# Designing a nanobody against a four helix bundle protein

The target is a four helix bundle protein from a Planctomycetota bacterium, possibly one domain of it.

Target sequence: MRCEHLVVWQRAVELVTRVYRDVEVARGESDLVRQMRSAAVSIASNIAEGCQREGDAEFAHFLSIACGSCAEVECQLRLGKRIGALRGRTLPDIIVLSQEVGWMLRALGRRVRSGNSR

Starting nanobody, numbered sequentially along the chain: QVQLVESGGGSVQPGESLRLSCQASGRNFDFFGTAWYRQAPGKQRELVARIYHGGDIKYGDSAWGRFTISRDNTRNTVYLQMTSLNVEDTAVYYCNGRGLSEDIYLGLTDYWGRGTQVTVSS

Structure prediction before any mutation:
């Protein structure tokens, strides 16, 4: 299965793009942003790795790992917003996008475990 | 597959309130987002309000300040509380759910209810 055909991968790439491009960072918060960007890239990377694996169990496993990275990004976005470390008029939309990706990963994971996979 | 069932529509006078309910037939709301849309005769269907899985809410222009969307997870129901109704609010109100399509390559898909009529007249 080619991961670029999965909508969840496409949405994860959009999330990475928005995290790099559209999140405004307060002075002195470079460590939060670096960690968040790394976690965001890991979402897309783990989906892609799951797509290369030969069985549904391994695919579901990598989707679960990607889901964990997505939860990390959502936490960092919400925390950063609350403490003023992250800003921008579209930050609420980016948080919603992170929730969409996480929801899709969980939904796809359930489908793969039930045998209604790719 | 999934059938969304709206209830709570009816006829009211201007200034009165109505509460619309939307429930998925035979299963929980497993949607990324659930929304209310409306369509008046001769007009395009328009977003009234949407509540996302994580609780974030988006209101359409027509709902500003008068309508509230909420979700009751224990009853698996999404509500639209409408107050200060006026004649322009007369429309069929539709519940919409966005869920994962049967083909994962297609991504999210929309599921629609049949609608419930709201009529505001003196």
């Amino acid at each position: 299965m080619r991961c670029e055909h999965l909508v969840v991968w496409q949405r994860a790439v959009e999330l990475v793009t928005r995290v790099y491009r559209d999140v405004e960072v307060a002075r002195g918060e470079s460590d939060l942003v670096r960690q968040m960007r790394s976690a965001a890239v890991s979402i897309a990377s783990n989906i892609a790795e799951g797509c290369q694996r030969e069985g549904d169990a391994e695919f579901a496993h990598f989707l679960s790992i990607a889901c964990g990275s997505c939860a990390e990004v959502e936490c960092q976005l919400r925390l950063g917003k609350r403490i003023g470390a992250l800003r921008g008029r579209t930050l609420p939309d980016i948080i919603v996008l992170s929730q969409e990706v996480g929801w899709m990963l969980r939904a796809l994971g359930r489908r793969v475990r039930s045998g209604n996979s790719r | 597959q999934v059938q969304l069932v709206e209830s709570g529509g009816g006829s009211v006078q201007p200034g009165e309130s109505l509460r619309l309910s939307c429930q998925a037939s035979g299963r929980n709301f497993d949607f990324f987002g659930t929304a209310w849309y409306r369509q008046a005769p001769g007009k395009q269907r328009e977003l009234v309000a949407r509540i996302y899985h994580g609780g974030d809410i988006k209101y359409g222009d027509s709902a500003w300040g008068r309508f509230t969307i909420s979700r009751d997870n224990t009853r698996n129901t999404v509500y639209l509380q409408m107050t200060s109704l006026n004649v322009e609010d007369t429309a069929v109100y539709y519940c919409n759910g966005r869920g994962l399509s049967e083909d994962i390559y297609l991504g999210l898909t929309d599921y629609w209810g049949r609608g419930t009529q709201v009529t505001v007249s003196s």

All structures and binding changes here are computed, not measured in a laboratory.

## 1. F32H

In the binder's CDR1, F32 rests against target V96, Q99, E100 and W103. Can histidine take its place?

Prediction: The replacement ranks worse, and the model cannot place the binder confidently. A smaller, more polar ring probably covers this helical surface less well.

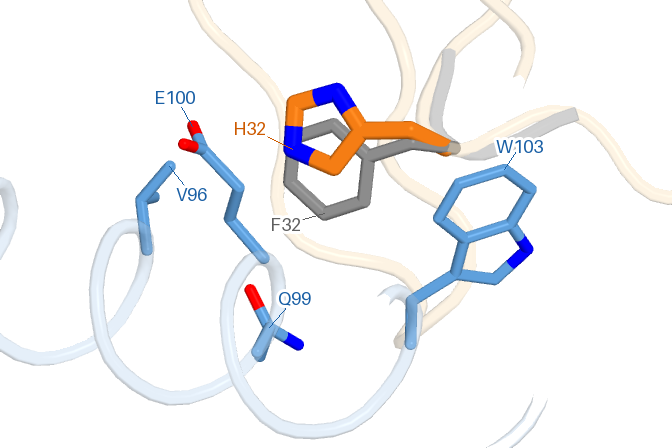
F32H beside target V96, Q99, E100 and W103, with the old side chain gray, the new one orange and target residues blue. Throughout, dashed lines are the polar contacts of just the one model drawn; the text counts only contacts that most of the models share.

## 2. F32I+D103E+Y105I

Besides F32, these replacements involve two binder CDR3 residues: D103 grazes target R111, and Y105 lies against target M1. What happens when both rings become isoleucine and the acid lengthens?

Prediction: The calculation strongly disfavors the combination. No reliable pose emerges; losing two broad aromatic surfaces is a plausible cause.

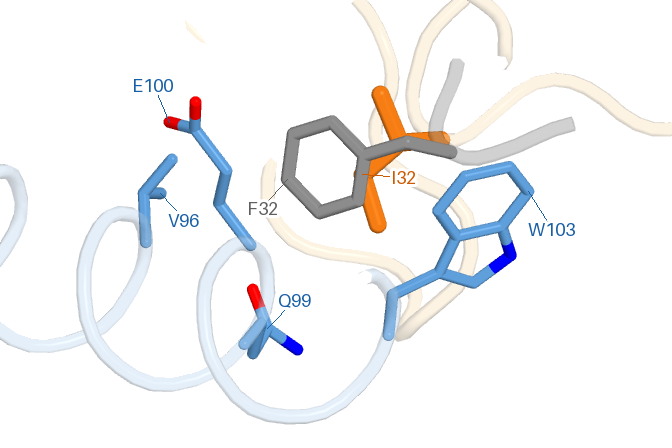
F32I with target V96, Q99, E100 and W103.

## 3. Y105W

Would a larger ring help where binder Y105 meets target M1?

Prediction: The ranking is essentially unchanged, so tyrosine stays. Tryptophan reaches target L6 as well as M1, suggesting room for a larger aromatic but little reward.

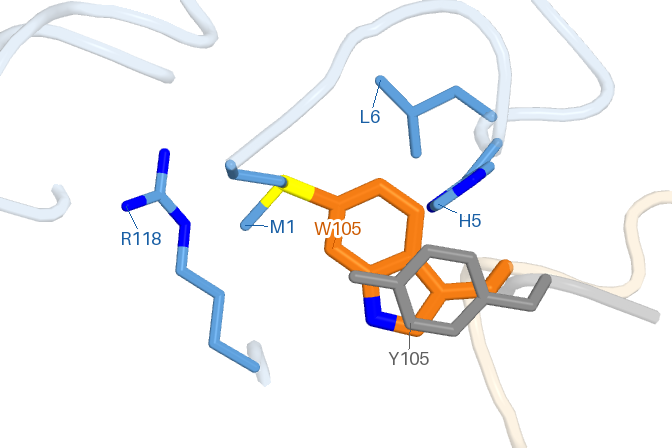
Y105W with target M1, H5, L6 and R118.

## 4. F32Y+I104M

Binder F32 covers target V96, Q99, E100 and W103, while I104 in CDR3 meets target L108 and R111. How do an added hydroxyl and a flexible methionine fare?

Prediction: The pair ranks level with the parent sequence and is not kept. The tyrosine retains only E100 and W103, the methionine merely brushes target M1 and L6, and binder E102 loses its backbone hydrogen bond to R111. These losses leave the unchanged ranking unexplained.

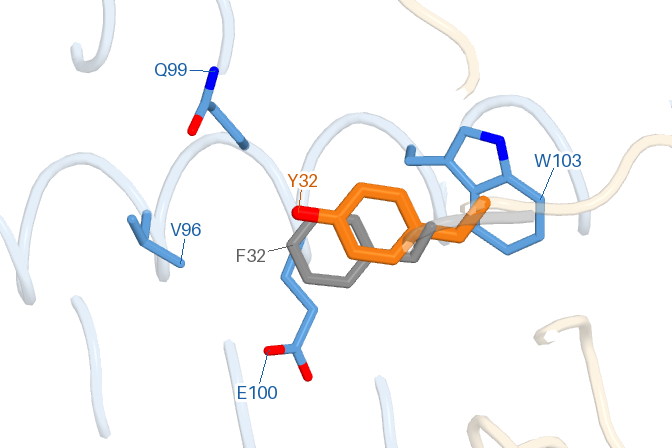
F32Y with target V96, Q99, E100 and W103.

## 5. D30G+H53M+Y105L

Binder D30 in CDR1 forms a salt bridge with target R110, H53 in CDR2 leans on target W103, and Y105 meets target M1. Can glycine and two aliphatic side chains serve instead?

Prediction: This is expected to be a much weaker binder. Its placement is uncertain, perhaps because a charge pair and two ring contacts go at once.

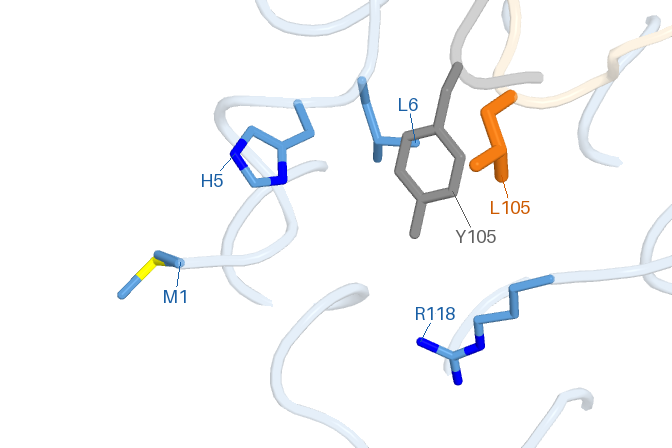
Y105L with target M1, H5, L6 and R118.

## 6. G33S

Binder G33 in CDR1 has no lasting contact with the target. Does a small side chain matter here?

Prediction: Serine is favored by the calculation and enters the parent sequence. It makes no lasting contact either, so the benefit may come from restricting a flexible backbone.

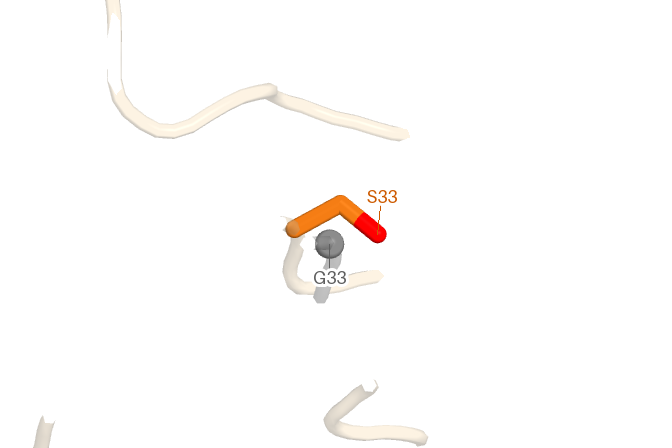
Close-up of G33S, with no target residue near enough to draw.

## 7. D30G+H53M+Y105L

With S33 present, binder D30 and H53 still meet target R110 and W103, and Y105 touches target M1 and L6. Does the new background change the answer for this trio?

Prediction: Again it ranks far worse, with no dependable pose. S33 apparently cannot compensate for the lost side chains.

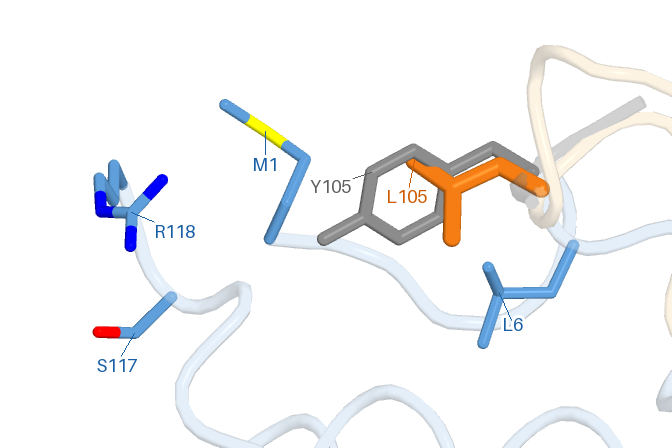
Y105L with target M1, L6, S117 and R118.

## 8. G99A+I104P

In the binder's CDR3, G99 skims target W103, and I104 contacts target L108, R111 and S117. What follows from restricting the backbone at both positions?

Prediction: The design is expected to be a stronger binder and becomes the parent sequence. A99 has no persistent contact, and P104 keeps only target L108. Target W103 gains binder D30 but loses binder L100 and L108. A stiffer loop could explain the gain, though neither replacement is tested alone.

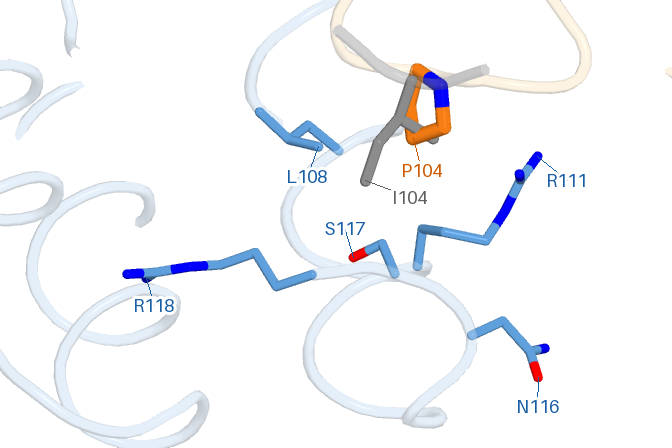
I104P with target L108, R111, N116, S117 and R118.

## 9. K58V

Binder K58 in CDR2 has no consistent target partner. Can a short, branched hydrocarbon replace this long, charged side chain?

Prediction: Valine is heavily disfavored here. It finds no partner either, so direct contacts do not explain the drop.

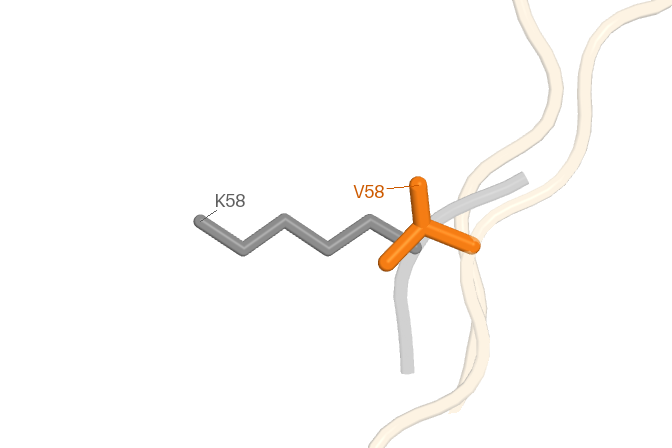
Close-up of K58V, with no target residue near enough to draw.

## 10. Y105L

Binder Y105 now nestles against target M1, L6, F59 and R118. Is leucine enough?

Prediction: A much weaker binder is expected. Leucine retains only L6. Since tryptophan is tolerated in step 3, this patch seems to need the breadth of an aromatic ring.

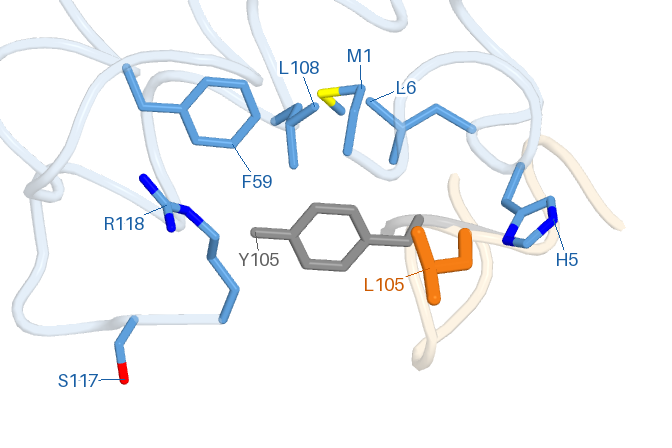
Y105L with target M1, H5, L6, F59, L108, S117 and R118.

## 11. F32Y

Binder F32 currently touches target Q99, E100 and W103. What does a hydroxyl do on its own?

Prediction: The replacement ranks far worse. Tyrosine loses Q99, although binder L100 gains target W103 and L108, and binder P104 gains target L6. The hydroxyl may disturb the fit, but the neutral result in step 4 suggests that its cost depends on the surrounding sequence.

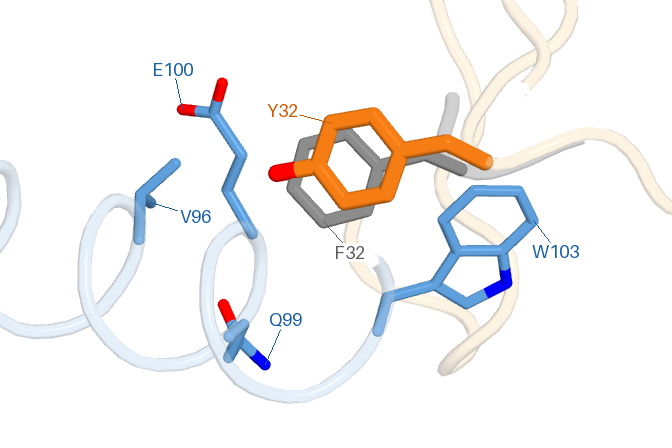
F32Y with target V96, Q99, E100 and W103.

## 12. F31L

Binder F31 in CDR1 only grazes target W103. What happens when its ring gives way to leucine?

Prediction: The calculation favors leucine, which joins the parent sequence. Its contact with W103 is equally faint, so any advantage may lie in how the loop itself packs.

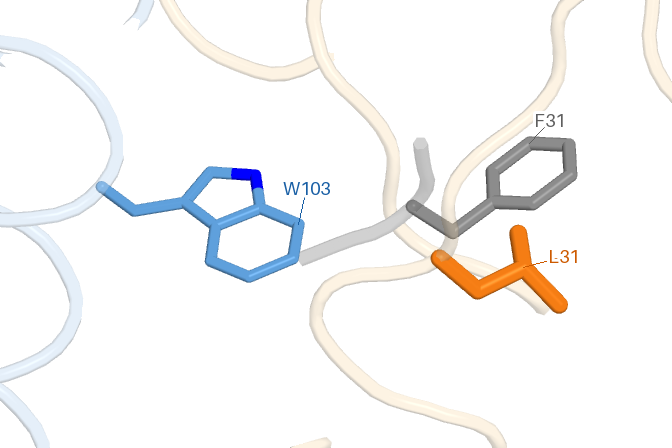
F31L with target W103.

## 13. Y52R+G54A

In the binder's CDR2, Y52 sits on target V96 and G54 brushes target Q99. How do a positive charge and an extra methyl group fare?

Prediction: Together they rank far worse, and the pose becomes uncertain. Arginine may suit the nonpolar V96 poorly, or alanine may strain the turn.

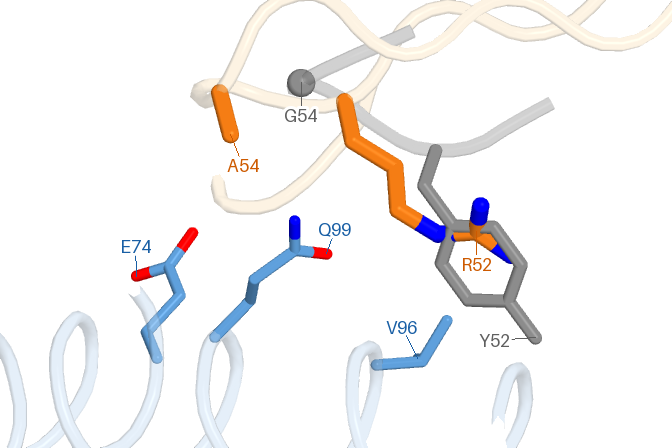
Y52R+G54A with target E74, V96 and Q99.

## 14. Y52F

Does binder Y52 need its hydroxyl while resting on target V96?

Prediction: Phenylalanine is disfavored. It still meets V96, so the contacts offer no clear reason; the hydroxyl may help in this particular arrangement.

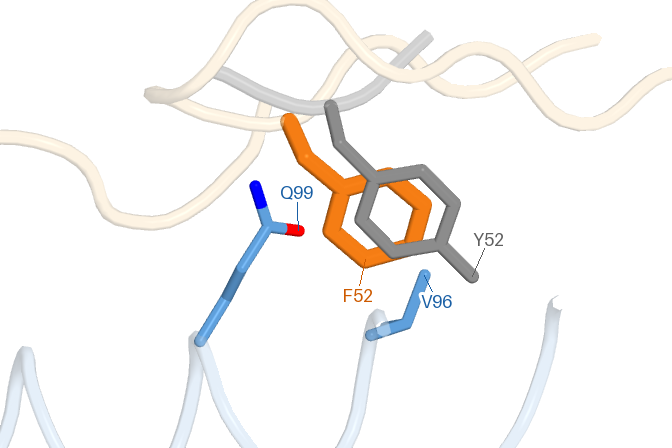
Y52F with target V96 and Q99.

## 15. K58V

In the current parent sequence, binder K58 forms a salt bridge with target D93. How does valine fare in this setting?

Prediction: The result is expected to be a much weaker binder. Valine loses the bridge and gains nothing lasting. That probably contributes, though step 9 shows a penalty even without a bridge to lose.

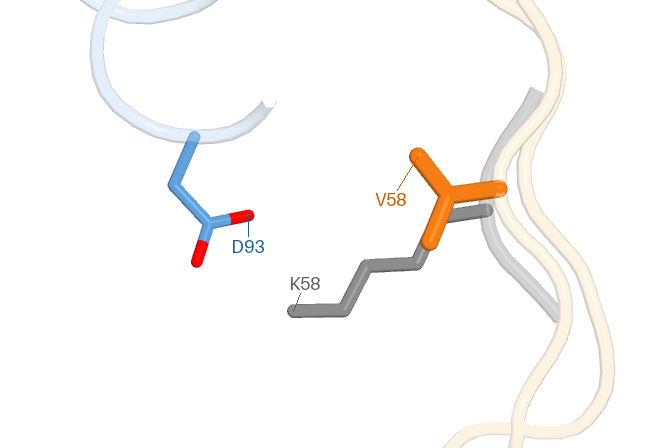
K58V with target D93.

## 16. L31I+Y52L+E102D

Binder L31 skims target W103, Y52 rests on target V96, and E102 in CDR3 makes a backbone hydrogen bond to target R111. What do a leucine isomer and two smaller side chains bring?

Prediction: The calculation strongly disfavors this set. I31 still skims W103, L52 leaves V96 and just brushes target Q99, and D102 only grazes target R111 and R118. Binder L100 gains packing against R111 and binder S101 a backbone hydrogen bond to it, apparently too little compensation.

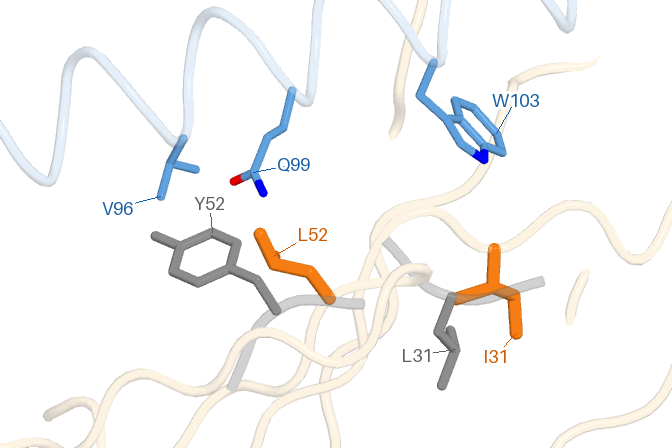
Y52L+L31I with target V96, Q99 and W103.

## 17. Y52F+Y105L

Binder Y52 meets target V96, while Y105 spans target M1, L6, F59 and L108. What happens when both tyrosines change?

Prediction: The pair ranks far worse. F52 keeps V96, but L105 holds only L6 and L108. Each replacement is also disfavored alone, and the lost ring at 105 probably matters more.

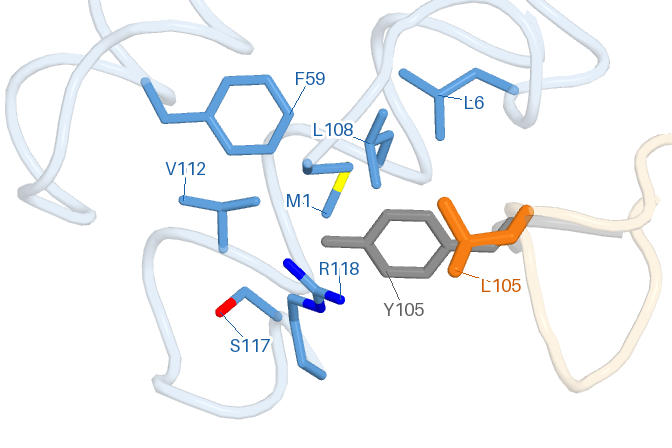
Y105L with target M1, L6, F59, L108, V112, S117 and R118.

## 18. T34M+Y52F+K58V

Binder T34 in CDR1 has no stable target contact, Y52 lies on target V96, and K58 pairs with target D93. What do three more hydrophobic side chains do together?

Prediction: The combination is expected to be a stronger binder and becomes the parent sequence. The pose shifts: V58 settles against target P92, I95 and V96, and F52 touches V96 and Q99. Binder S33, framework L47 and CDR2 R50 gain target W103, P92 and V96, respectively. Binder D30 leaves W103, and F32 leaves Q99 and E100.

M34 has no steady target contact. Because Y52F and K58V are each disfavored alone, the gain seems to depend on the combination and its new pose, with no single replacement earning the credit.

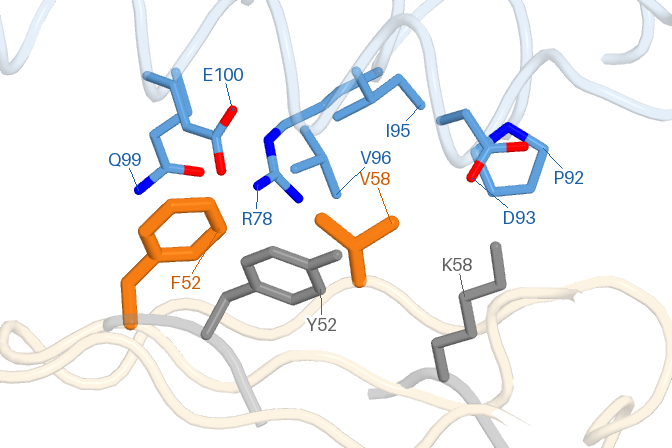
Y52F+K58V with target R78, P92, D93, I95, V96, Q99 and E100.

## What this target wants from a binder

The best design carries F31L+G33S+T34M+Y52F+K58V+G99A+I104P. It ranks far better than the start, with a confidently predicted interface.

Final sequence: QVQLVESGGGSVQPGESLRLSCQASGRNFDLFSMAWYRQAPGKQRELVARIFHGGDIVYGDSAWGRFTISRDNTRNTVYLQMTSLNVEDTAVYYCNGRALSEDPYLGLTDYWGRGTQVTVSS

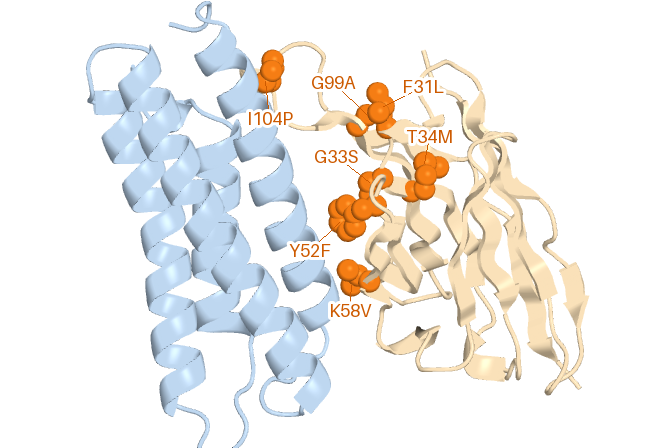
The final complex, target pale blue and binder pale orange, with side chains that differ from the start as orange spheres.

The predictions favor nonpolar cover along the target's helices. Binder L47, R50, F52 and V58 cover the patch formed by target P92, I95 and V96. Binder S33, H53, L100 and L108 surround target W103, and binder P104 lies against target A107, L108 and R111. At binder position 105, a broad aromatic is preferred, reaching target F59 and L108 and the loop residues M1 and L6.

Polar partners complete the modelled interface, though most are not tested individually. Binder R98 and D103 form salt bridges with target E100 and R111. Binder H53 and D56 hydrogen-bond to target W103 and Q99, and the binder's I57 backbone to target R78. D56 also sits near target E74, a possible repulsion.

The calculation favors serine at binder position 33, leucine at 31, and A99 with P104, probably for their effects on loop shape. It argues against an aliphatic residue at 105, against removing the ring at 52, and, before the pose shifts, against histidine or tyrosine alone at 32. F52 and V58 are favored only as a set with M34, so avoid introducing either by itself.